# Mutating a nanobody against L-rhamnose mutarotase

The target is bacterial L-rhamnose mutarotase: MKQAFVMQLKPGCEAQYRQRHDEIWPDLVVLLKDYGIADYHIYLQPQTLQLFAHCSVPDNFDGAALKQEAVMQRWWHSMSPLMATLPGSHEPLSIPLQPMFCLE

The starting nanobody, numbered sequentially along its chain: QVQLVESGGGPVEAGGSLRLSCAASGRTSSIQIMAWFRQAPGKEREFLSVLVWGGGSTSIADSVKGRFTMSRDPAKITVYLQMNGLKPEDTAVYYCAAIRYPDLDIDLITDEYDDWGQGTQVTVSS

Backbone model:
């Protein structure tokens, strides 16, 4: 199953956001792969600072359980100063994108 | 154009529970974020909870965490606010609000929402 979503980077945080992902925690990589996340790509629109992401997840993907994982929560806490989050949370504000076309 | 209608308010004794509903109608496919606010007489409007429609992610204000829970019925474009352990301080008009095409730099705690319901009164007696 393919998912796509958009997030918002804060002004001046472009280099730090990239650096943090270049140095992504090995424990987080293991966690995401254990949940079946694959082909995970994040792109920046540099004028608006929107972050466009897409990935593949299995049909039985348990996103709610992933959100509760301690490693996921610590990662979000570390990233939250760089981006827009839900109020009272470190979870990034993520808006799912509607699929409009697929060329197979 | 989206219309939001709250229901489920009313009088309740302290320690009691209520479940508020907010039903959306009109161009509901454009709704991406829904939220609950409240306003007591003479006070500023207070953010309570927000839900991102597509994924069902929610957040709840610290002042009501543990007592209030936001949820949805995706089949009806309806959100709920479950309120437990009600106190006289929870007496307010409760509002549902929606954002249809958010700029992602929006402050979800403020009242910059596109659409607002008319509110439902909750009165908690001691």
């Amino acid at each position: 199953m393919k998912q796509a979503f958009v997030m918002q980077l804060k002004p001046g945080c472009e280099a730090q956001y990239r650096q943090r992902h270049d140095e992504i925690w090995p424990d987080l990589v293991v966690l995401l792969k254990d949940y079946g996340i694959a082909d995970y790509h994040i792109y920046l629109q540099p004028q608006t600072l929107q972050l466009f992401a897409h990935c593949s997840v299995p049909d039985n993907f348990d996103g709610a359980a992933l959100k509760q994982e301690a490693v996921m929560q610590r990662w979000w806490h570390s990233m939250s100063p760089l981006m827009a989050t839900l109020p009272g949370s470190h979870e990034p504000l993520s808006i799912p994108l509607q699929p409009m076309f697929c060329l197979e | 154009q989206v219309q939001l209608v709250e229901s489920g308010g009313g009088p309740v004794e302290a320690g009691g529970s209520l479940r508020l509903s907010c039903a959306a109608s009109g161009r509901t496919s454009s709704i991406q974020i829904m939220a609950w606010f409240r306003q007591a007489p003479g006070k500023e409007r207070e953010f309570l909870s927000v839900l991102v429609w597509g994924g069902g992610s929610t957040s709840i204000a610290d002042s009501v965490k543990g007592r209030f829970t936001m949820s949805r019925d995706p089949a009806k474009i309806t959100v709920y606010l479950q309120m437990n352990g009600l106190k006289p301080e929870d007496t307010a008009v409760y509002y549902c609000a929606a954002i249809r095409y958010p700029d992602l730099d929006i402050d979800l705690i403020t009242d910059e929402y596109d659409d607002w319901g008319q509110g439902t009164q909750v009165t908690v007696s001691s």

All structures and outcomes here come from computational prediction, not measurement, and real binding may differ.

## Trial 1: L108D/I109L

The starting design is our template, meaning the best design so far. In its CDR3, L108 rests against target P87 and L93, and I109 also touches P87.

The binder with L108D/I109L is a weaker predicted hit than the template. It has no reliable placement on the target. Aspartate probably suits this nonpolar patch poorly, though the change of branching at 109 may also matter.

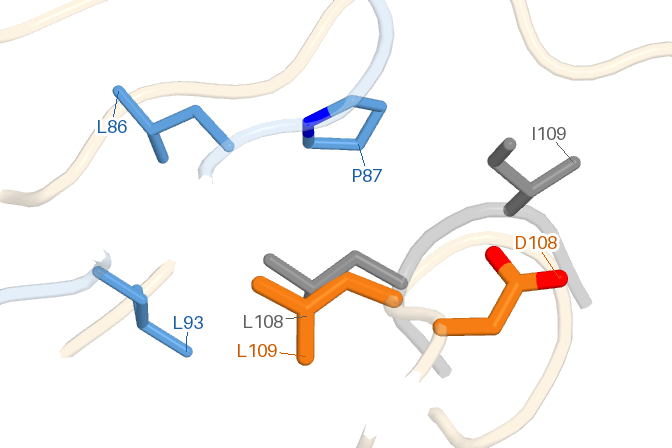
L108D/I109L overlaid on the template's pose near L86, P87 and L93, with old side chains gray, new ones orange and target residues blue. Each close-up shows one of several predicted models, with close polar atoms joined by dashes; the description keeps to bonds found in a majority of the models.

## Trial 2: Q32R/S57T

Q32 in CDR1 grazes target I95 and P96, while S57 in CDR2 hydrogen bonds to target K67 and E91.

Here's the takeaway for Q32R/S57T: predicted binding deteriorates. The docking becomes uncertain. Threonine keeps the hydroxyl, but its extra methyl could disturb those hydrogen bonds, and the long arginine is another suspect.

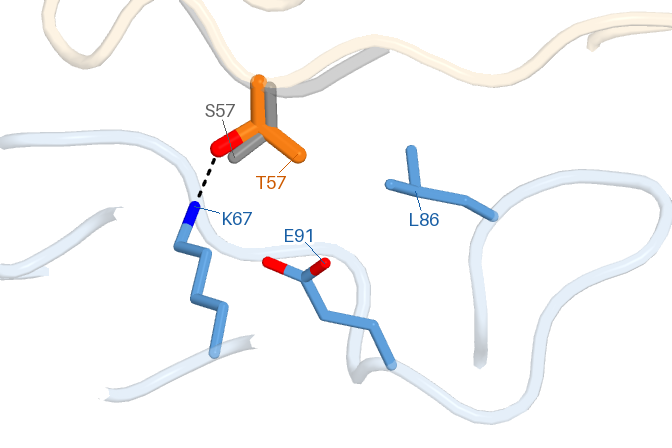
S57T with target K67, L86 and E91.

## Trial 3: D103N/L108A

Both positions are in CDR3. D103 has no consistent partner, whereas L108 covers target P87 and L93.

The D103N/L108A variant is expected to bind worse, and no dependable pose emerges. Alanine is nonpolar but likely too short to cover the patch, although losing the charge at 103 could contribute.

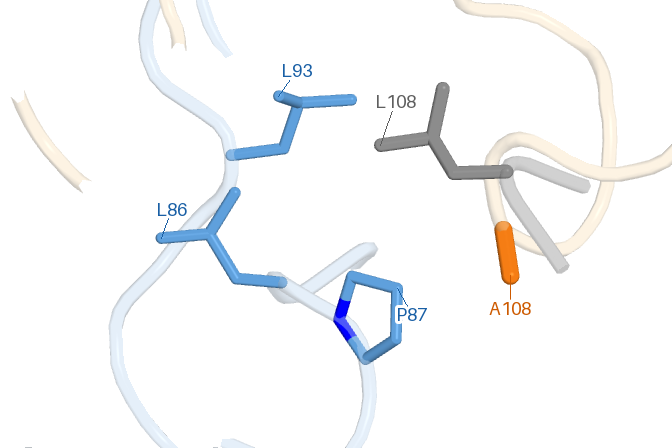
L108A overlaid on the template's pose near target L86, P87 and L93.

## Trial 4: L104P/T110S

L104 in CDR3 lies across target strand residues V6, M7 and Q8 and reaches I95. T110, further along CDR3, makes no lasting contact.

Against the template, L104P/T110S is predicted to give a far better binder, so it becomes the new template. P104 keeps V6, M7 and Q8 and trades I95 for Q50, while S110 stays off the target. Binder D105 now meets Q8, and binder I33 loosens its contact with I95. Proline restricts the backbone and may hold CDR3 in a shape that fits the strands, though this trial cannot separate the two mutations.

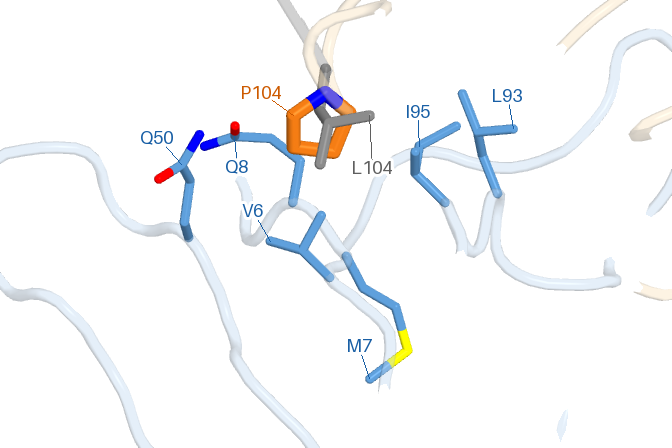
L104P with target V6, M7, Q8, Q50, L93 and I95.

## Trial 5: T58S/P104L

T58 in CDR2 just brushes target L86. P104, which sits on V6, M7, Q8 and Q50, goes back to leucine.

Applied to this binder, T58S/P104L is predicted to be detrimental. S58 brushes L86 as before. L104 gives up Q50 for L93 and I95, and binder I33 returns to I95. The added hydrophobic contact does not pay off, which suggests loop shape matters more here.

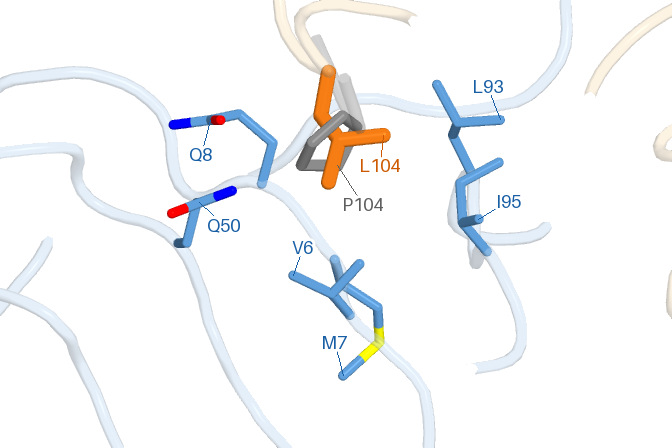
P104L with target V6, M7, Q8, Q50, L93 and I95.

## Trial 6: P104L/I106T

P104 on the target strands again becomes leucine, this time alongside a mutation of CDR3's I106, which lightly touches target L93.

The binder with P104L/I106T is a weaker predicted hit than the template. L104 and I33 shift as in trial 5, and T106 loses touch with L93. Both reversions keep S110 and still lose, which points toward proline as the useful part of trial 4, although each carries a second mutation.

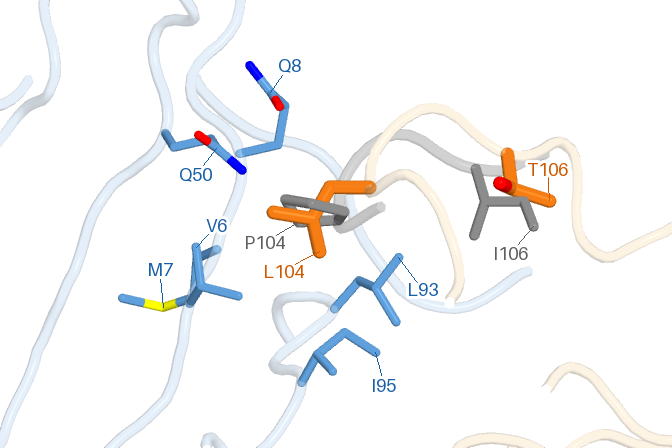
P104L/I106T with target V6, M7, Q8, Q50, L93 and I95.

## Trial 7: Q32L/V52A/G54A

In the current template, Q32 hydrogen bonds to the backbone of target P96. In CDR2, V52 skims L86, L93, S94 and P96, and G54 skims P96.

For Q32L/V52A/G54A, the takeaway is that predicted binding deteriorates sharply. The model cannot settle on a pose. Leucine cannot make the side-chain hydrogen bond, A52 offers less nonpolar surface, and A54 limits backbone freedom. Any of these could be responsible.

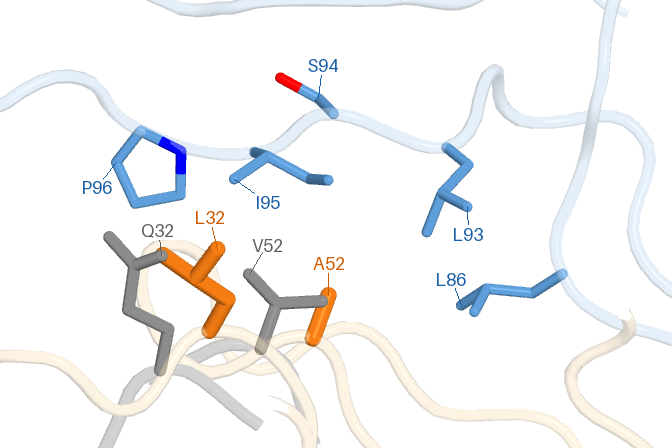
V52A and Q32L with target L86, L93, S94, I95 and P96.

## Trial 8: G55R/S59N/Y101F

In CDR2, G55 lies at the edge of target K67 and P96, and S59 sits against P87, hydrogen bonding to its backbone. Y101 in CDR3 has no regular partner.

The G55R/S59N/Y101F variant is expected to bind much worse, with no trustworthy pose. Arginine would bring positive charge near K67, and asparagine may be too long to reproduce serine's bond.

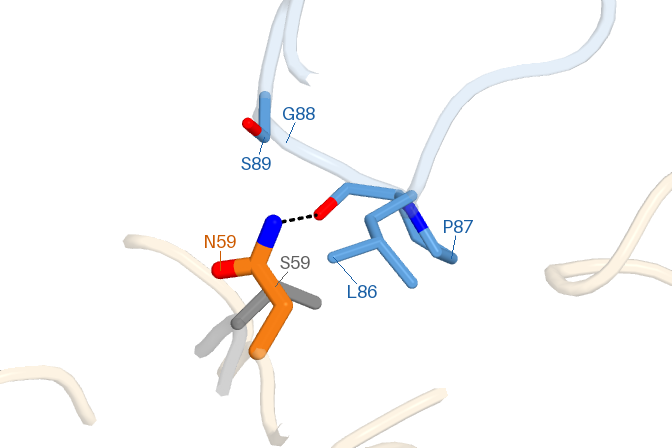
S59N with target L86, P87, G88 and S89.

## Trial 9: I33F/G54R/L108G

I33 in CDR1 and G54 in CDR2 make glancing contact with target I95 and P96, respectively. L108 lies on P87 and L93.

Against the template, I33F/G54R/L108G is predicted to leave a far poorer binder. Its position on the target is unresolved. Glycine removes the side chain covering P87 and L93, while the two bulky replacements may crowd the loop around I95.

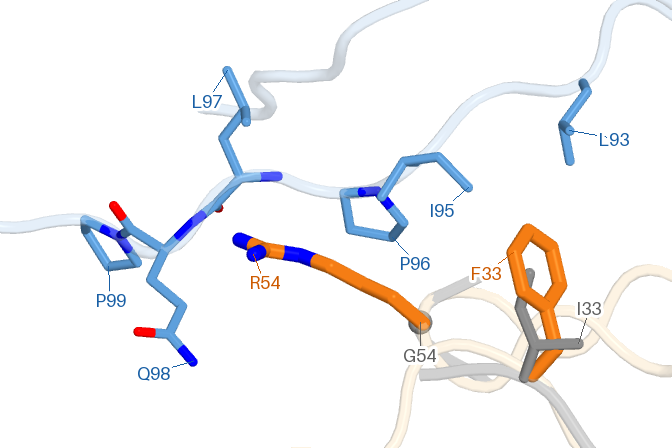
I33F/G54R overlaid on the template's pose near target L93, I95, P96 and Q98.

## Trial 10: V52I/S59R/P104K

V52 lightly touches the target's L86–P96 loop, S59 bonds to the P87 backbone, and P104 rests on V6, M7, Q8 and Q50.

Applied here, V52I/S59R/P104K is predicted to be highly detrimental. No convincing complex forms in the model. V52I is conservative, so the likelier trouble is placing long, charged side chains where compact ones meet the target.

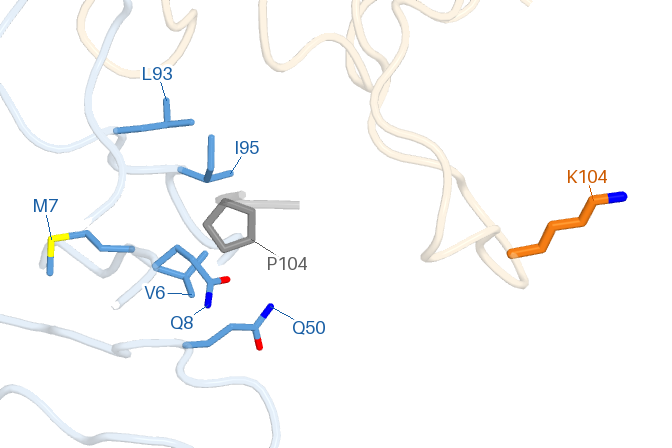
P104K overlaid on the template's pose near target V6, M7, Q8 and Q50.

## Trial 11: V50G/P104E

V50 in CDR2 presses against target P87, and P104 contacts the strands at V6, M7, Q8 and Q50.

The binder with V50G/P104E is a much weaker predicted hit, and its docking is unreliable. Glycine could leave a gap beside P87. Glutamate gives up proline's rigidity and puts a charge against an uncharged surface.

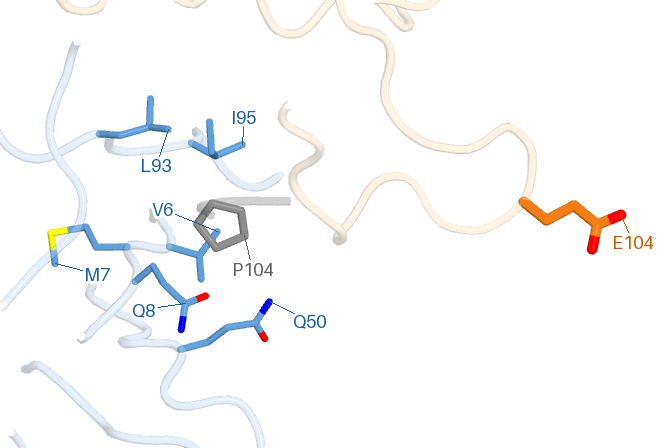
P104E overlaid on the template's pose near target V6, M7, Q8 and Q50.

## Trial 12: I33A/Y101N

I33 only grazes target I95, and Y101 has no steady contact with the target.

The takeaway for I33A/Y101N is a large drop in predicted binding, with no well-defined pose. Such slight contacts don't explain the result. One of these residues may help support the binder's own loops.

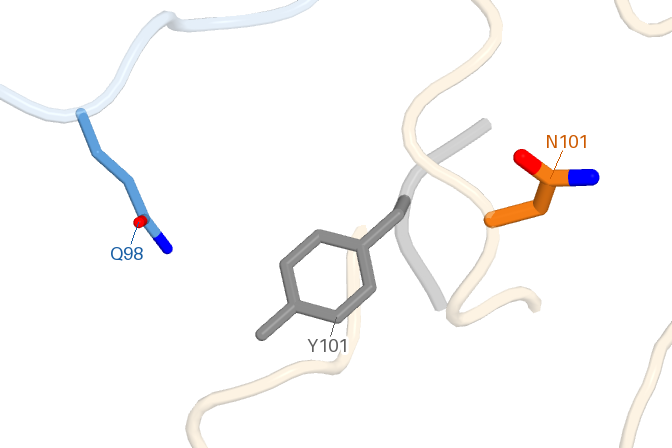
Y101N overlaid on the template's pose near target Q98.

## Trial 13: Q32K/G55N/Y101N

Q32 hydrogen bonds to the backbone of target P96, G55 lies just within reach of K67 and P96, and Y101 has no consistent partner.

The Q32K/G55N/Y101N variant is expected to bind better and becomes the template. N55 hydrogen bonds to K67 through its own backbone, bonds to the backbone of S94, and rests against P96. K32 loses the bond to P96, and N101 stays off the target.

A short amide suits exposed backbone, so N55 is the likeliest source of the gain, though it is not tested alone. Since Y101N is tolerated here, I33A becomes the main suspect in trial 12.

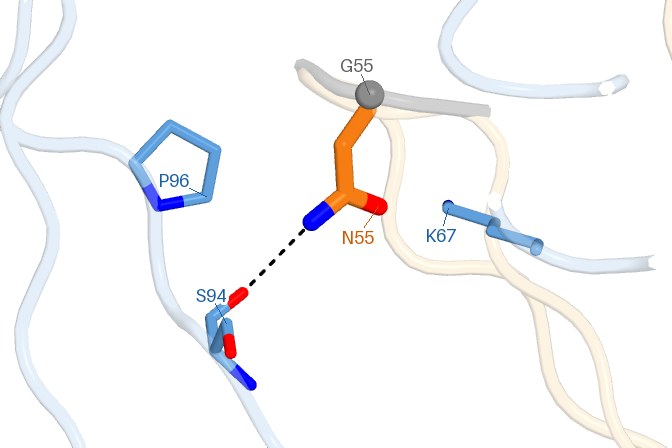
G55N with target K67, S94 and P96.

## Trial 14: P104N/D105E

These CDR3 neighbours both face the target strands, P104 at V6, M7, Q8 and Q50, and D105 at Q8.

Against the template, P104N/D105E is predicted to make a far poorer binder. The pose becomes uncertain. Asparagine lacks the ring that may set the loop's shape, and glutamate keeps the charge but could overshoot Q8.

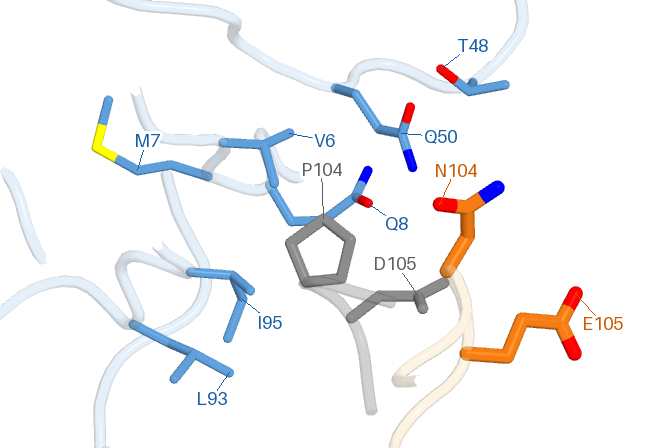
P104N/D105E overlaid on the template's pose near target V6, M7, Q8 and Q50.

## Trial 15: V50Y/N55M

V50 touches target P87, while N55 hydrogen bonds to K67 and S94 and leans on P96.

Applied to this binder, V50Y/N55M is predicted to be strongly detrimental. The model finds no reliable placement. Methionine has no amide to offer the S94 backbone, and tyrosine may be too large for valine's space.

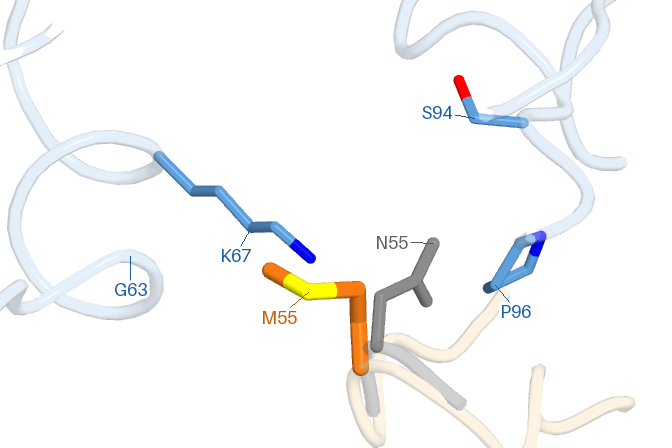
N55M overlaid on the template's pose near target G63, K67, S94 and P96.

## Trial 16: S59T/L108A

Both binder residues meet target P87. S59 bonds to its backbone, and L108 covers it along with L93.

The binder with S59T/L108A is a much weaker predicted hit, without a credible pose. As in trial 3, alanine probably leaves the nonpolar patch uncovered. Threonine's methyl may also misalign the hydroxyl at 59.

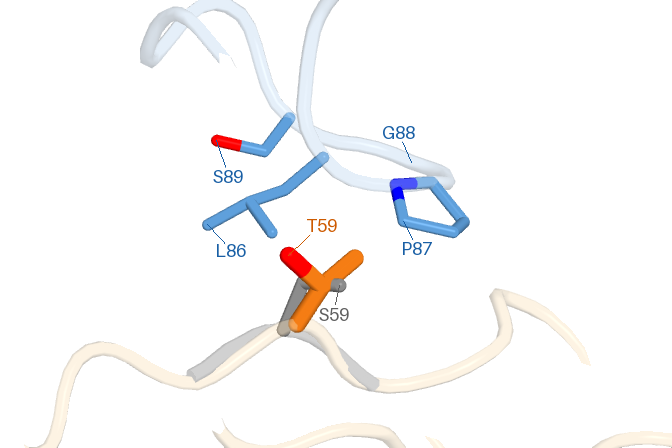
S59T overlaid on the template's pose near target L86, P87, G88 and S89.

## Trial 17: S57Y/P102W/L108N

S57 hydrogen bonds to target K67 and E91. In CDR3, P102 rests on I95, and L108 on P87 and L93.

The takeaway for S57Y/P102W/L108N is that predicted binding deteriorates badly. No clear docking remains. Two small contact residues become large aromatics and a hydrophobic one turns polar, so crowding and lost packing are both plausible.

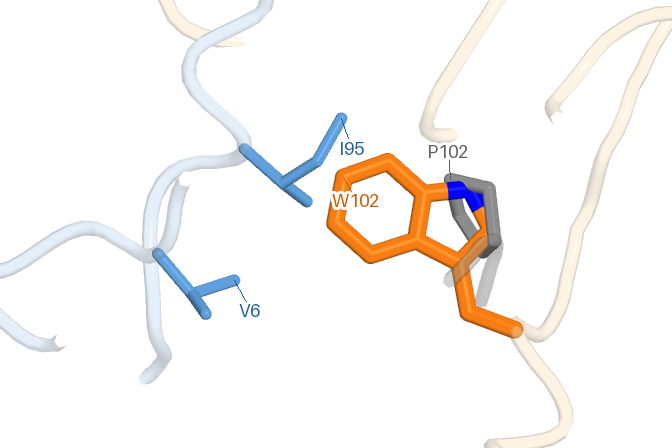
P102W overlaid on the template's pose near target V6 and I95.

## Trial 18: G54A/S59L/I106K

G54 and I106 sit at the fringe of target P96 and L93, respectively, and S59 bonds to the P87 backbone.

The G54A/S59L/I106K variant is expected to bind far worse, and its pose is undetermined. Leucine removes the hydroxyl at 59, lysine brings charge near nonpolar L93, and alanine may strain CDR2. Their effects can't be separated.

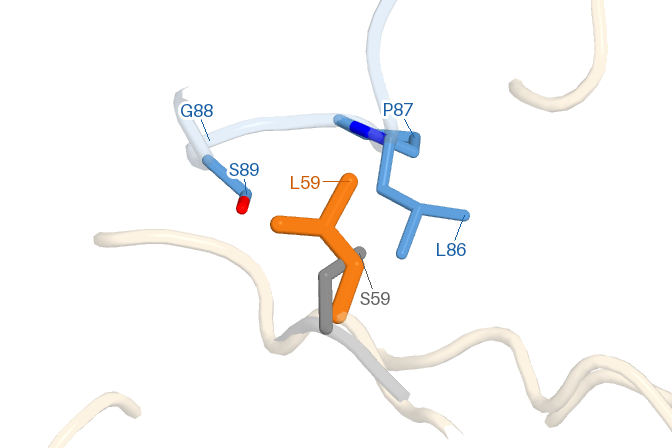
S59L overlaid on the template's pose near target L86, P87, G88 and S89.

## Trial 19: I33L/V50Y/I106L

V50 sits against target P87, while I33 and I106 lightly brush I95 and L93, respectively.

Against the template, I33L/V50Y/I106L is predicted to leave a much poorer binder, with no dependable pose. Tyrosine crowding P87 would fit trial 15 too, although even the isoleucine-to-leucine swaps could disturb loop packing.

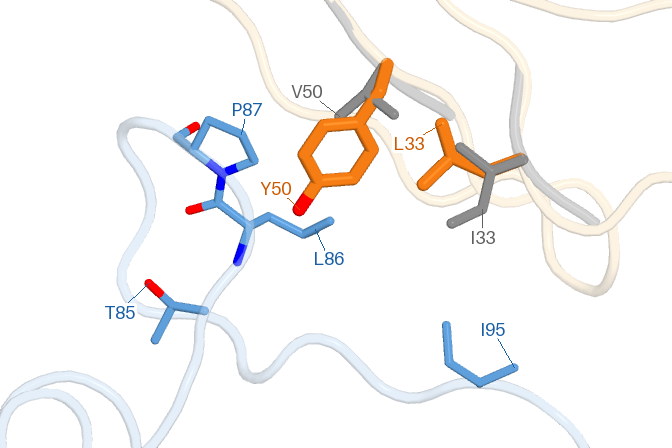
V50Y and I33L overlaid on the template's pose near target T85, L86, P87 and I95.

## The final design and what the target wants

The best design comes from trial 13 and carries Q32K/G55N/Y101N/L104P/T110S. It is predicted to bind far better than the start, with moderate confidence in the interface.

Final sequence: QVQLVESGGGPVEAGGSLRLSCAASGRTSSIKIMAWFRQAPGKEREFLSVLVWGNGSTSIADSVKGRFTMSRDPAKITVYLQMNGLKPEDTAVYYCAAIRNPDPDIDLISDEYDDWGQGTQVTVSS

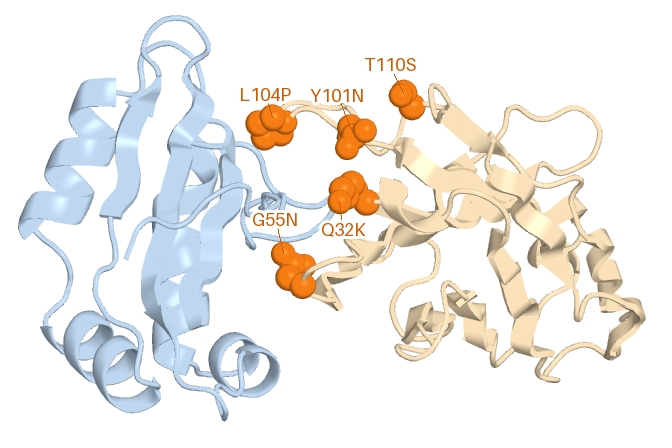
The final complex, with the target pale blue, the binder pale orange and side chains that differ from the start as orange spheres.

The predictions favor nonpolar cover for target P87, supplied by binder F47, V50, L108 and I109, with L108 also reaching L93. Every variant that shrinks 108 or makes it polar loses, as do those with glycine or tyrosine at 50.

In CDR2, they favor short polar side chains: N55 at target K67, S94 and P96, S57 at K67 and E91, and S59 at the P87 backbone. Framework K65 adds a hydrogen bond to the backbone of target G88.

In CDR3, they favor proline at 104 against target V6, M7, Q8 and Q50, flanked by P102 on I95 and D105 on Q8. Variants with leucine, lysine, glutamate or asparagine at 104 all fare worse.

Because mutations always come in groups, these preferences are inferences. They argue against bulk at 57 and 59, charge on the nonpolar patches, and assuming that light contacts such as I33 and G54 are free to change.